Target, a CRISPR-associated protein from Thermonema (possibly a single domain of it): MSGQVYKKCLINLSNHPFEGWGEAQKQAAIREFGAVEDLPFPEIPPQWGIEEVNRLAEEMTQQIVERQPLALHLAGEFTFCYQLVKRLEAAGIRCVVATSRRMVQQLADNRKEVRFEFVRFRDYYSLK

Starting design, a 63-residue minibinder: EPFNPEDLTEQEFNWYQAWKAANGVEDEDDEEVEAEFSAALKAYNDGEITALAMMDMIAARLQ

Here is the predicted structure of the unmutated complex.
Amino acid sequence: MSGQVYKKCLINLSNHPFEGWGEAQKQAAIREFGAVEDLPFPEIPPQWGIEEVNRLAEEMTQQIVERQPLALHLAGEFTFCYQLVKRLEAAGIRCVVATSRRMVQQLADNRKEVRFEFVRFRDYYSLK
Amino acid sequence: EPFNPEDLTEQEFNWYQAWKAANGVEDEDDEEVEAEFSAALKAYNDGEITALAMMDMIAARLQ
């Protein structure tokens, strides 16, 4: 009982660990959520059908609900993310994704450079 | 203005690939499919629809 230290945080369920985030995104996450804990995005084998995807989404939902995070940052393979998002909405867990602004700079020789600058964490859905 | 998949973020690109698969055009360009996706993506990025609503639209076509 007293051995469990539970700090509310943003859980990062994506293929991009927190340490690799850009500084603006890191600071925004710390400001809004206090801390970030990585949860590696699971492998979704291409041979899986919906039954396997649903089973994993159910297992992940249970783990996330038990941890009671402030929010989940979610990005990755569509079929798994969709099944997970639906379950987390029903469970009342806030889900977000980082957004960015596309920045284009025209270079010499008809080349262009495209960059993405972090803007905010956007909700997947509204909770009351 | 012109749709270009190279300009999509990773999340937007993942959605675009799912959208094409759901419309049966994984391996080819389809002007109507691109236009429909571009309009939905703009609505999402302008805050007119939620990310979940966008995903619902994609998932509905996978049936």

The site on the target combines helix residues (F78, C81, Y82, V85, K86, E89), strand residues (V97 to S100, R102, F116, R122, D123) and loop residues (H16, G76, E77, Y124, Y125). The binder lays helix 3 across the aromatic part, with M55 against target F78, C81, Y82 and Y124. Binder W15 and A18 in helix 1 also meet F78, Y44 in helix 2 meets R122, and the N-terminal loop reaches R102 and F116.

All structures and binding effects described here come from computation, not from experiment. Each step makes its swaps in the reference, the best design up to that point, and is compared with it.

## Step 1: A51S/I58R

A51S/I58R is computed to be strongly unfavorable. In the reference, these helix 3 residues rest against target Y124 and F78, respectively. The variant cannot be placed reliably on the target, so its contacts are unknown. A hydroxyl and a positive charge may suit these aromatic surfaces poorly, but either swap could be responsible.

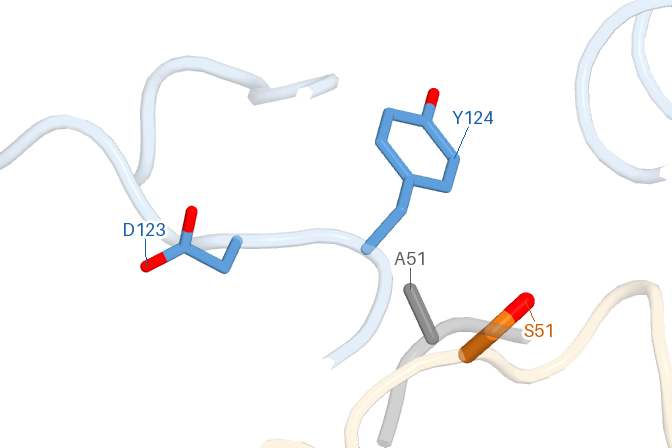
A51S near target D123 and Y124, with the variant laid onto the earlier design's pose; the old side chain is gray, the new one orange and target residues blue. Here and below, any dashes link polar atoms that lie close in one sampled model; a bond that most other predictions lack is treated as absent in the text.

## Step 2: L52Y/A59G

The computed effect of L52Y/A59G is very unfavorable. In helix 3, Y52 keeps leucine's contacts with target V85 and Y125 and its backbone hydrogen bond to Y124, and extends to K86 and E89. However, binder D56 loses its salt bridge to K86. G59 only grazes target F78 and Y82, whereas alanine sat against Y82. Glycine may cost both packing and helix stability.

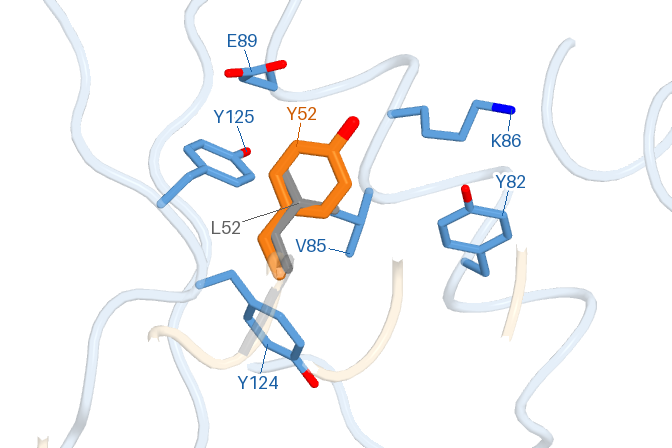
L52Y with target Y82, V85, K86, E89, Y124 and Y125.

## Step 3: D7S/L62V

D7S/L62V comes out as unfavorable in the computation. In the N-terminal loop, D7 forms salt bridges with target R102 and K112, while the neutral serine offers just a hydrogen bond to R102. Late in helix 3, L62 touches target F78, but valine has no lasting contact, probably because it is too short. Both losses could contribute.

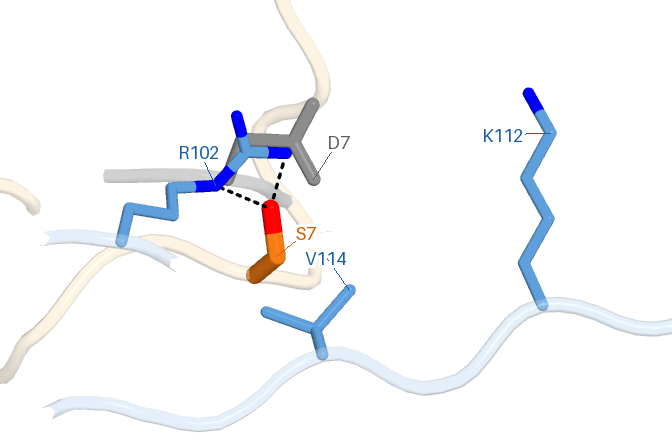
D7S with target R102, K112 and V114.

## Step 4: I58V/A59L

For I58V/A59L, the computed change is heavily unfavorable. These helix 3 neighbors cover target F78 and Y82 in the reference, and the variant has no dependable binding position. Both swaps stay hydrophobic, so shape may be the issue: valine could leave a gap at F78, or leucine could crowd Y82.

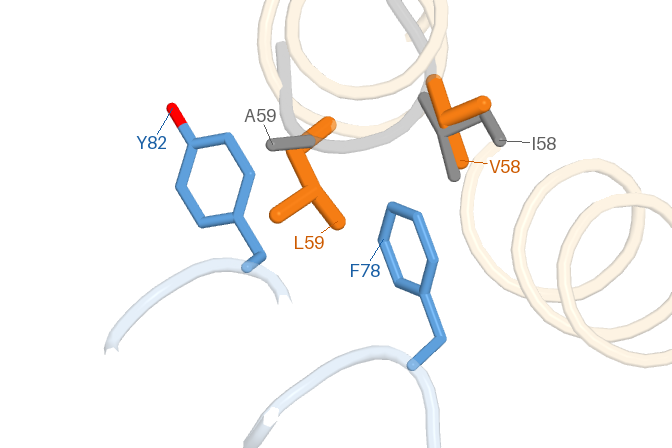
I58V and A59L with target F78 and Y82.

## Step 5: L8I/E10D

L8I/E10D is computed to be unfavorable. Loop position 8 only brushes target F116 with either side chain. In helix 1, E10 lies against target H16 and hydrogen bonds to it, whereas D10 holds no steady contact. Aspartate keeps the charge but is a carbon shorter, which suggests that reach matters. Binder Q11 gains contact with target A75, without rescuing the pair.

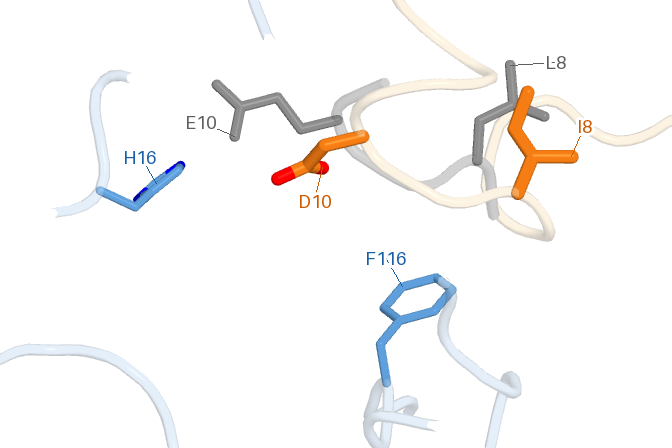
E10D and L8I with target H16 and F116.

## Step 6: D7G/A59V

Computation rates D7G/A59V as unfavorable. G7 gives up the salt bridges to target R102 and K112 and merely skims R102, V114 and F116. V59 touches target F78 as well as Y82. That added contact may be outweighed by the lost charge pairing, or the branched valine may itself sit poorly in helix 3.

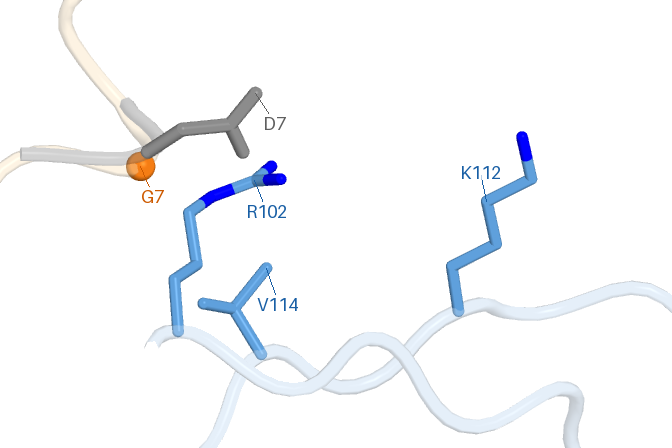
D7G with target R102, K112 and V114.

## Step 7: E10K/A59K

E10K/A59K is predicted to be sharply unfavorable. No trustworthy complex emerges, so the explanation rests on the old contacts. Lysine cannot accept a hydrogen bond from target H16 as E10 can, and at position 59 it puts a long, charged chain where a methyl group met target Y82.

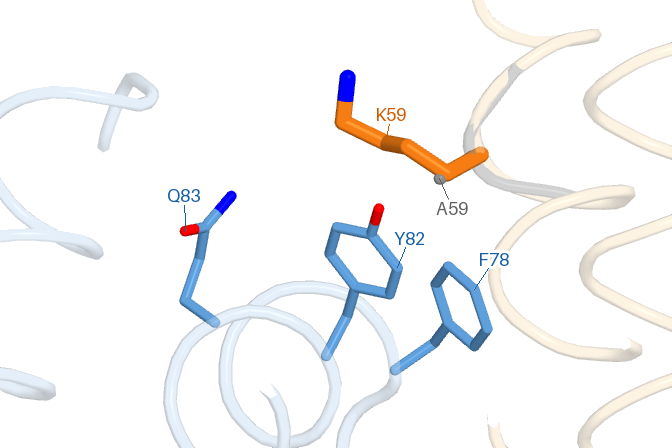
A59K with target F78, Y82 and Q83.

## Step 8: A18I/A51Y

With A18I/A51Y, the computed result is unfavorable by a wide margin. The reference has A18 against target F78 and A51 against target Y124, while the variant's placement is uncertain. One or both larger side chains may hold the binder away from these rings. Position 51 has now fared badly with both serine and tyrosine, though always alongside another swap.

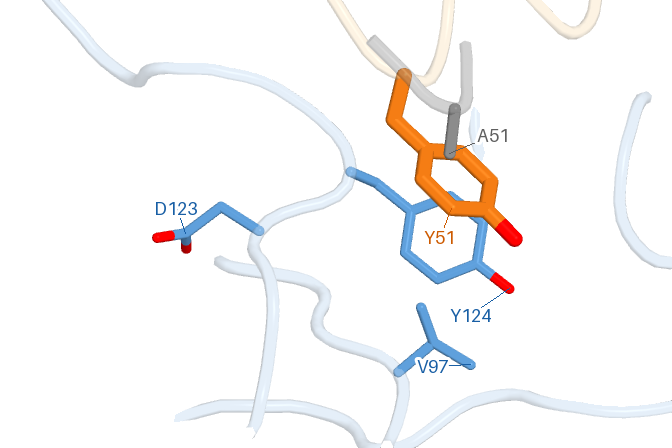
A51Y with target V97, D123 and Y124.

## Step 9: E10L/T50V

The pair E10L/T50V is computed to be unfavorable. L10 still lies against target H16 but cannot hydrogen bond to it, so nonpolar contact alone may be insufficient there. Position 50, in the loop before helix 3, is marginal to target Y124 before and after. Binder D7 also loses its salt bridge to target K112, and L52 its contact with target V85, which spreads the possible causes.

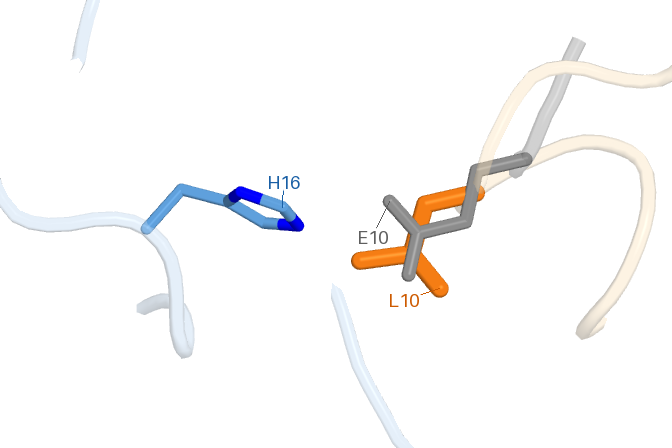
E10L with target H16.

## Step 10: T9V/A59G

T9V/A59G has a strongly unfavorable computed effect. Loop residue T9 contacts target F116 in the reference, and A59 contacts target Y82; the variant settles into no reliable arrangement. Valine keeps threonine's shape but lacks its hydroxyl. A59G also appeared in the large setback of step 2, making it a suspect, although it is never tested alone.

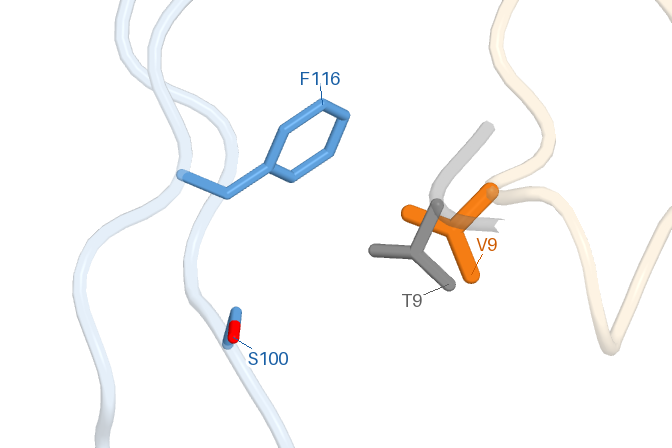
T9V with target S100 and F116.

## Step 11: N14E/L62M

N14E/L62M is computed to be favorable and becomes the reference. In helix 1, N14 hardly reaches target G76, while the longer glutamate rests against it. M62 retains leucine's contact with target F78, and its flexible chain may fit the ring well. Binder Q11 trades a hydrogen bond to target Y124 for contact with A75. The gain cannot be assigned to either swap alone.

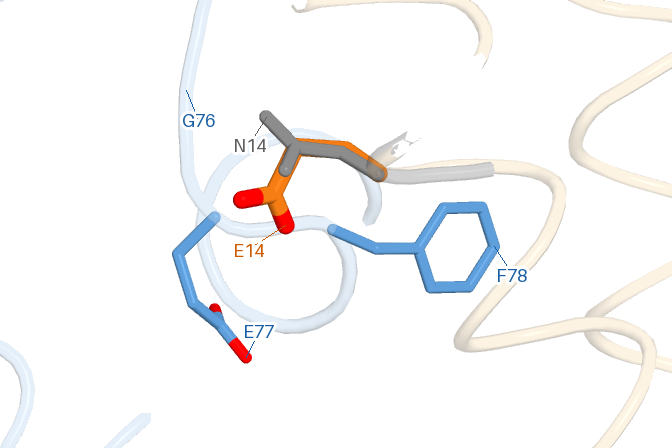
N14E with target G76, E77 and F78.

## Step 12: D7A/L52F

D7A/L52F is computed to be about neutral, and the reference stays. A7 touches target R102 but loses the salt bridge. F52 preserves the contacts with target Y82, V85 and Y125 and the backbone bond to Y124, and adds K86 and E89. As with tyrosine in step 2, the bridge from binder D56 to K86 disappears. Broader packing may offset the lost bridges. An aromatic ring can evidently fit here, which points to A59G or the tyrosine hydroxyl in that earlier step.

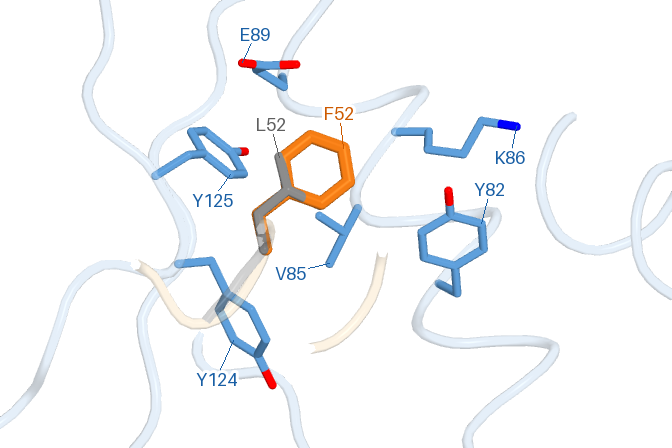
L52F with target Y82, V85, K86, E89, Y124 and Y125.

## Step 13: E6D/N45Q

The computation finds E6D/N45Q favorable, and both swaps carry forward. Loop position 6 has no stable target contact with either acid, and position 45 in helix 2 remains at the fringe of target R122. Binder Y44 now hydrogen bonds to R122 through backbone, in place of its earlier bond. These small changes do not clearly explain the gain.

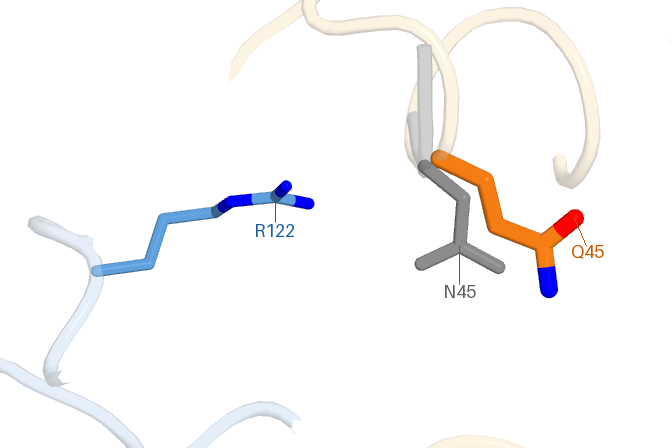
N45Q with target R122.

## Step 14: E14L/D56L

E14L/D56L is computed to be highly unfavorable. In the current reference, E14 lies along target G76, E77 and F78 and hydrogen bonds to the F78 backbone, despite the nearby like charge of E77. Leucine keeps only the G76 contact. In helix 3, L56 still touches target Y82 but loses aspartate's hydrogen bond to it and the salt bridge to K86. Binder L52 also slips off Y82. Since step 12 tolerated losing that bridge, the missing hydrogen bonds and packing may matter more.

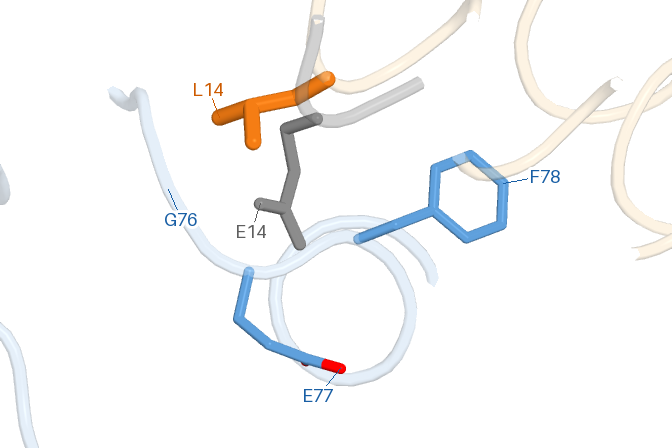
E14L with target G76, E77 and F78.

## Step 15: T9D/Q11A

The computed effect of T9D/Q11A is favorable, making this the new reference. Position 9 leaves target F116 for S100, where aspartate makes contact and accepts a backbone hydrogen bond. A11 gives up glutamine's contact with target A75 and its bond to the G76 backbone, and only grazes V97. Binder D6 now lies against target R102 with a backbone hydrogen bond, and Y44 returns to its earlier bond with R122. Better anchoring of the N-terminal loop is a plausible cause, to which either swap could contribute.

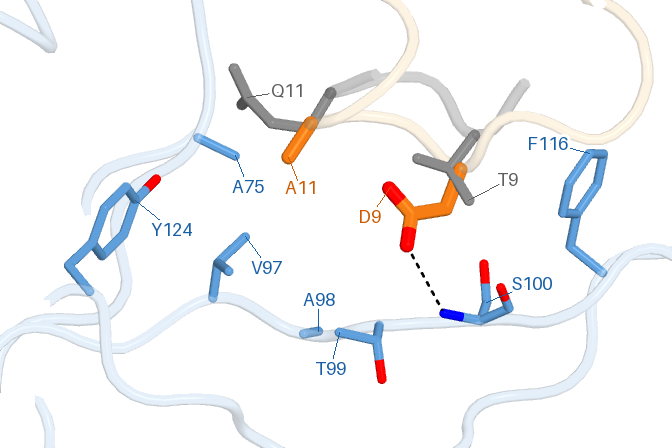
T9D and Q11A with target A75, V97, A98, T99, S100, F116 and Y124.

## Step 16: L8A/A18N

L8A/A18N is neither favorable nor unfavorable to any clear degree in the computation, so it is not kept. Position 8 remains peripheral to target F116, and N18 contacts target F78 as alanine does. Binder E14 shifts from target G76 to F78, hydrogen bonding to its backbone. Position 18 thus seems to tolerate a modestly larger, polar side chain.

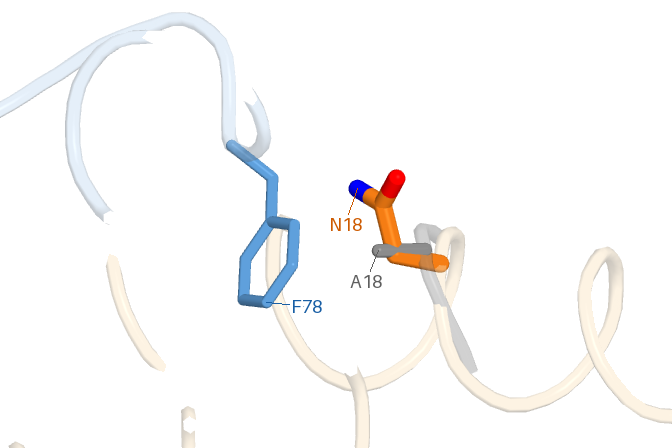
A18N with target F78.

## The resulting design

The best design is the reference from step 15, carrying E6D/T9D/Q11A/N14E/N45Q/L62M. Its binding is computed to be much more favorable than that of the starting design, and its interface is predicted with confidence.

Final sequence: EPFNPDDLDEAEFEWYQAWKAANGVEDEDDEEVEAEFSAALKAYQDGEITALAMMDMIAARMQ

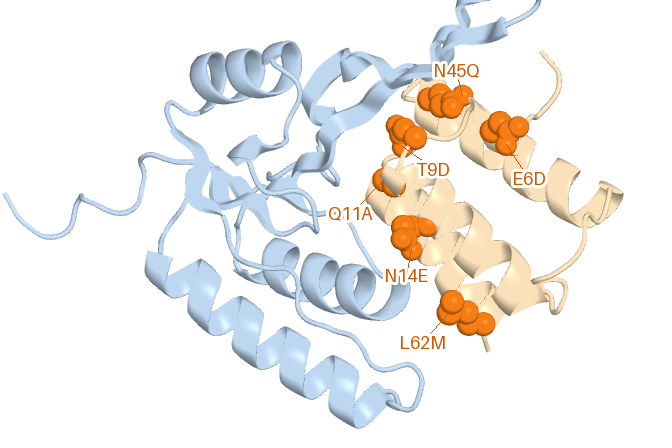
The whole final complex, with the target pale blue, the binder pale orange and side chains that differ from the start as orange spheres.

## What this target wants

The predictions favor a closely fitted hydrophobic face over target F78, Y82 and Y124. Binder M55 sits at its center, with W15, A18, I58 and M62 around F78; M55 and W15 are never varied. The favored choices are alanine at 51 and 59, isoleucine at 58, and a long nonpolar chain at 62. Leucine at 52 covers target V85 and Y125 while its backbone bonds to Y124, and phenylalanine appears tolerable there.

Around this face, the predictions favor acidic binder residues that can reach specific target partners: D7 for R102, D9 for the S100 backbone, E10 for H16, E14 for the G76 to F78 stretch, and D56 for Y82 and K86. Binder D6 and Y44 add hydrogen bonds to target R102 and R122.

Because every swap comes paired with another, cautions about single positions are inferences. The predictions argue against replacing A51, I58 or A59, shortening residue 62 to valine, shortening E10 or removing its negative charge, and exchanging both acids at 14 and 56 for leucine.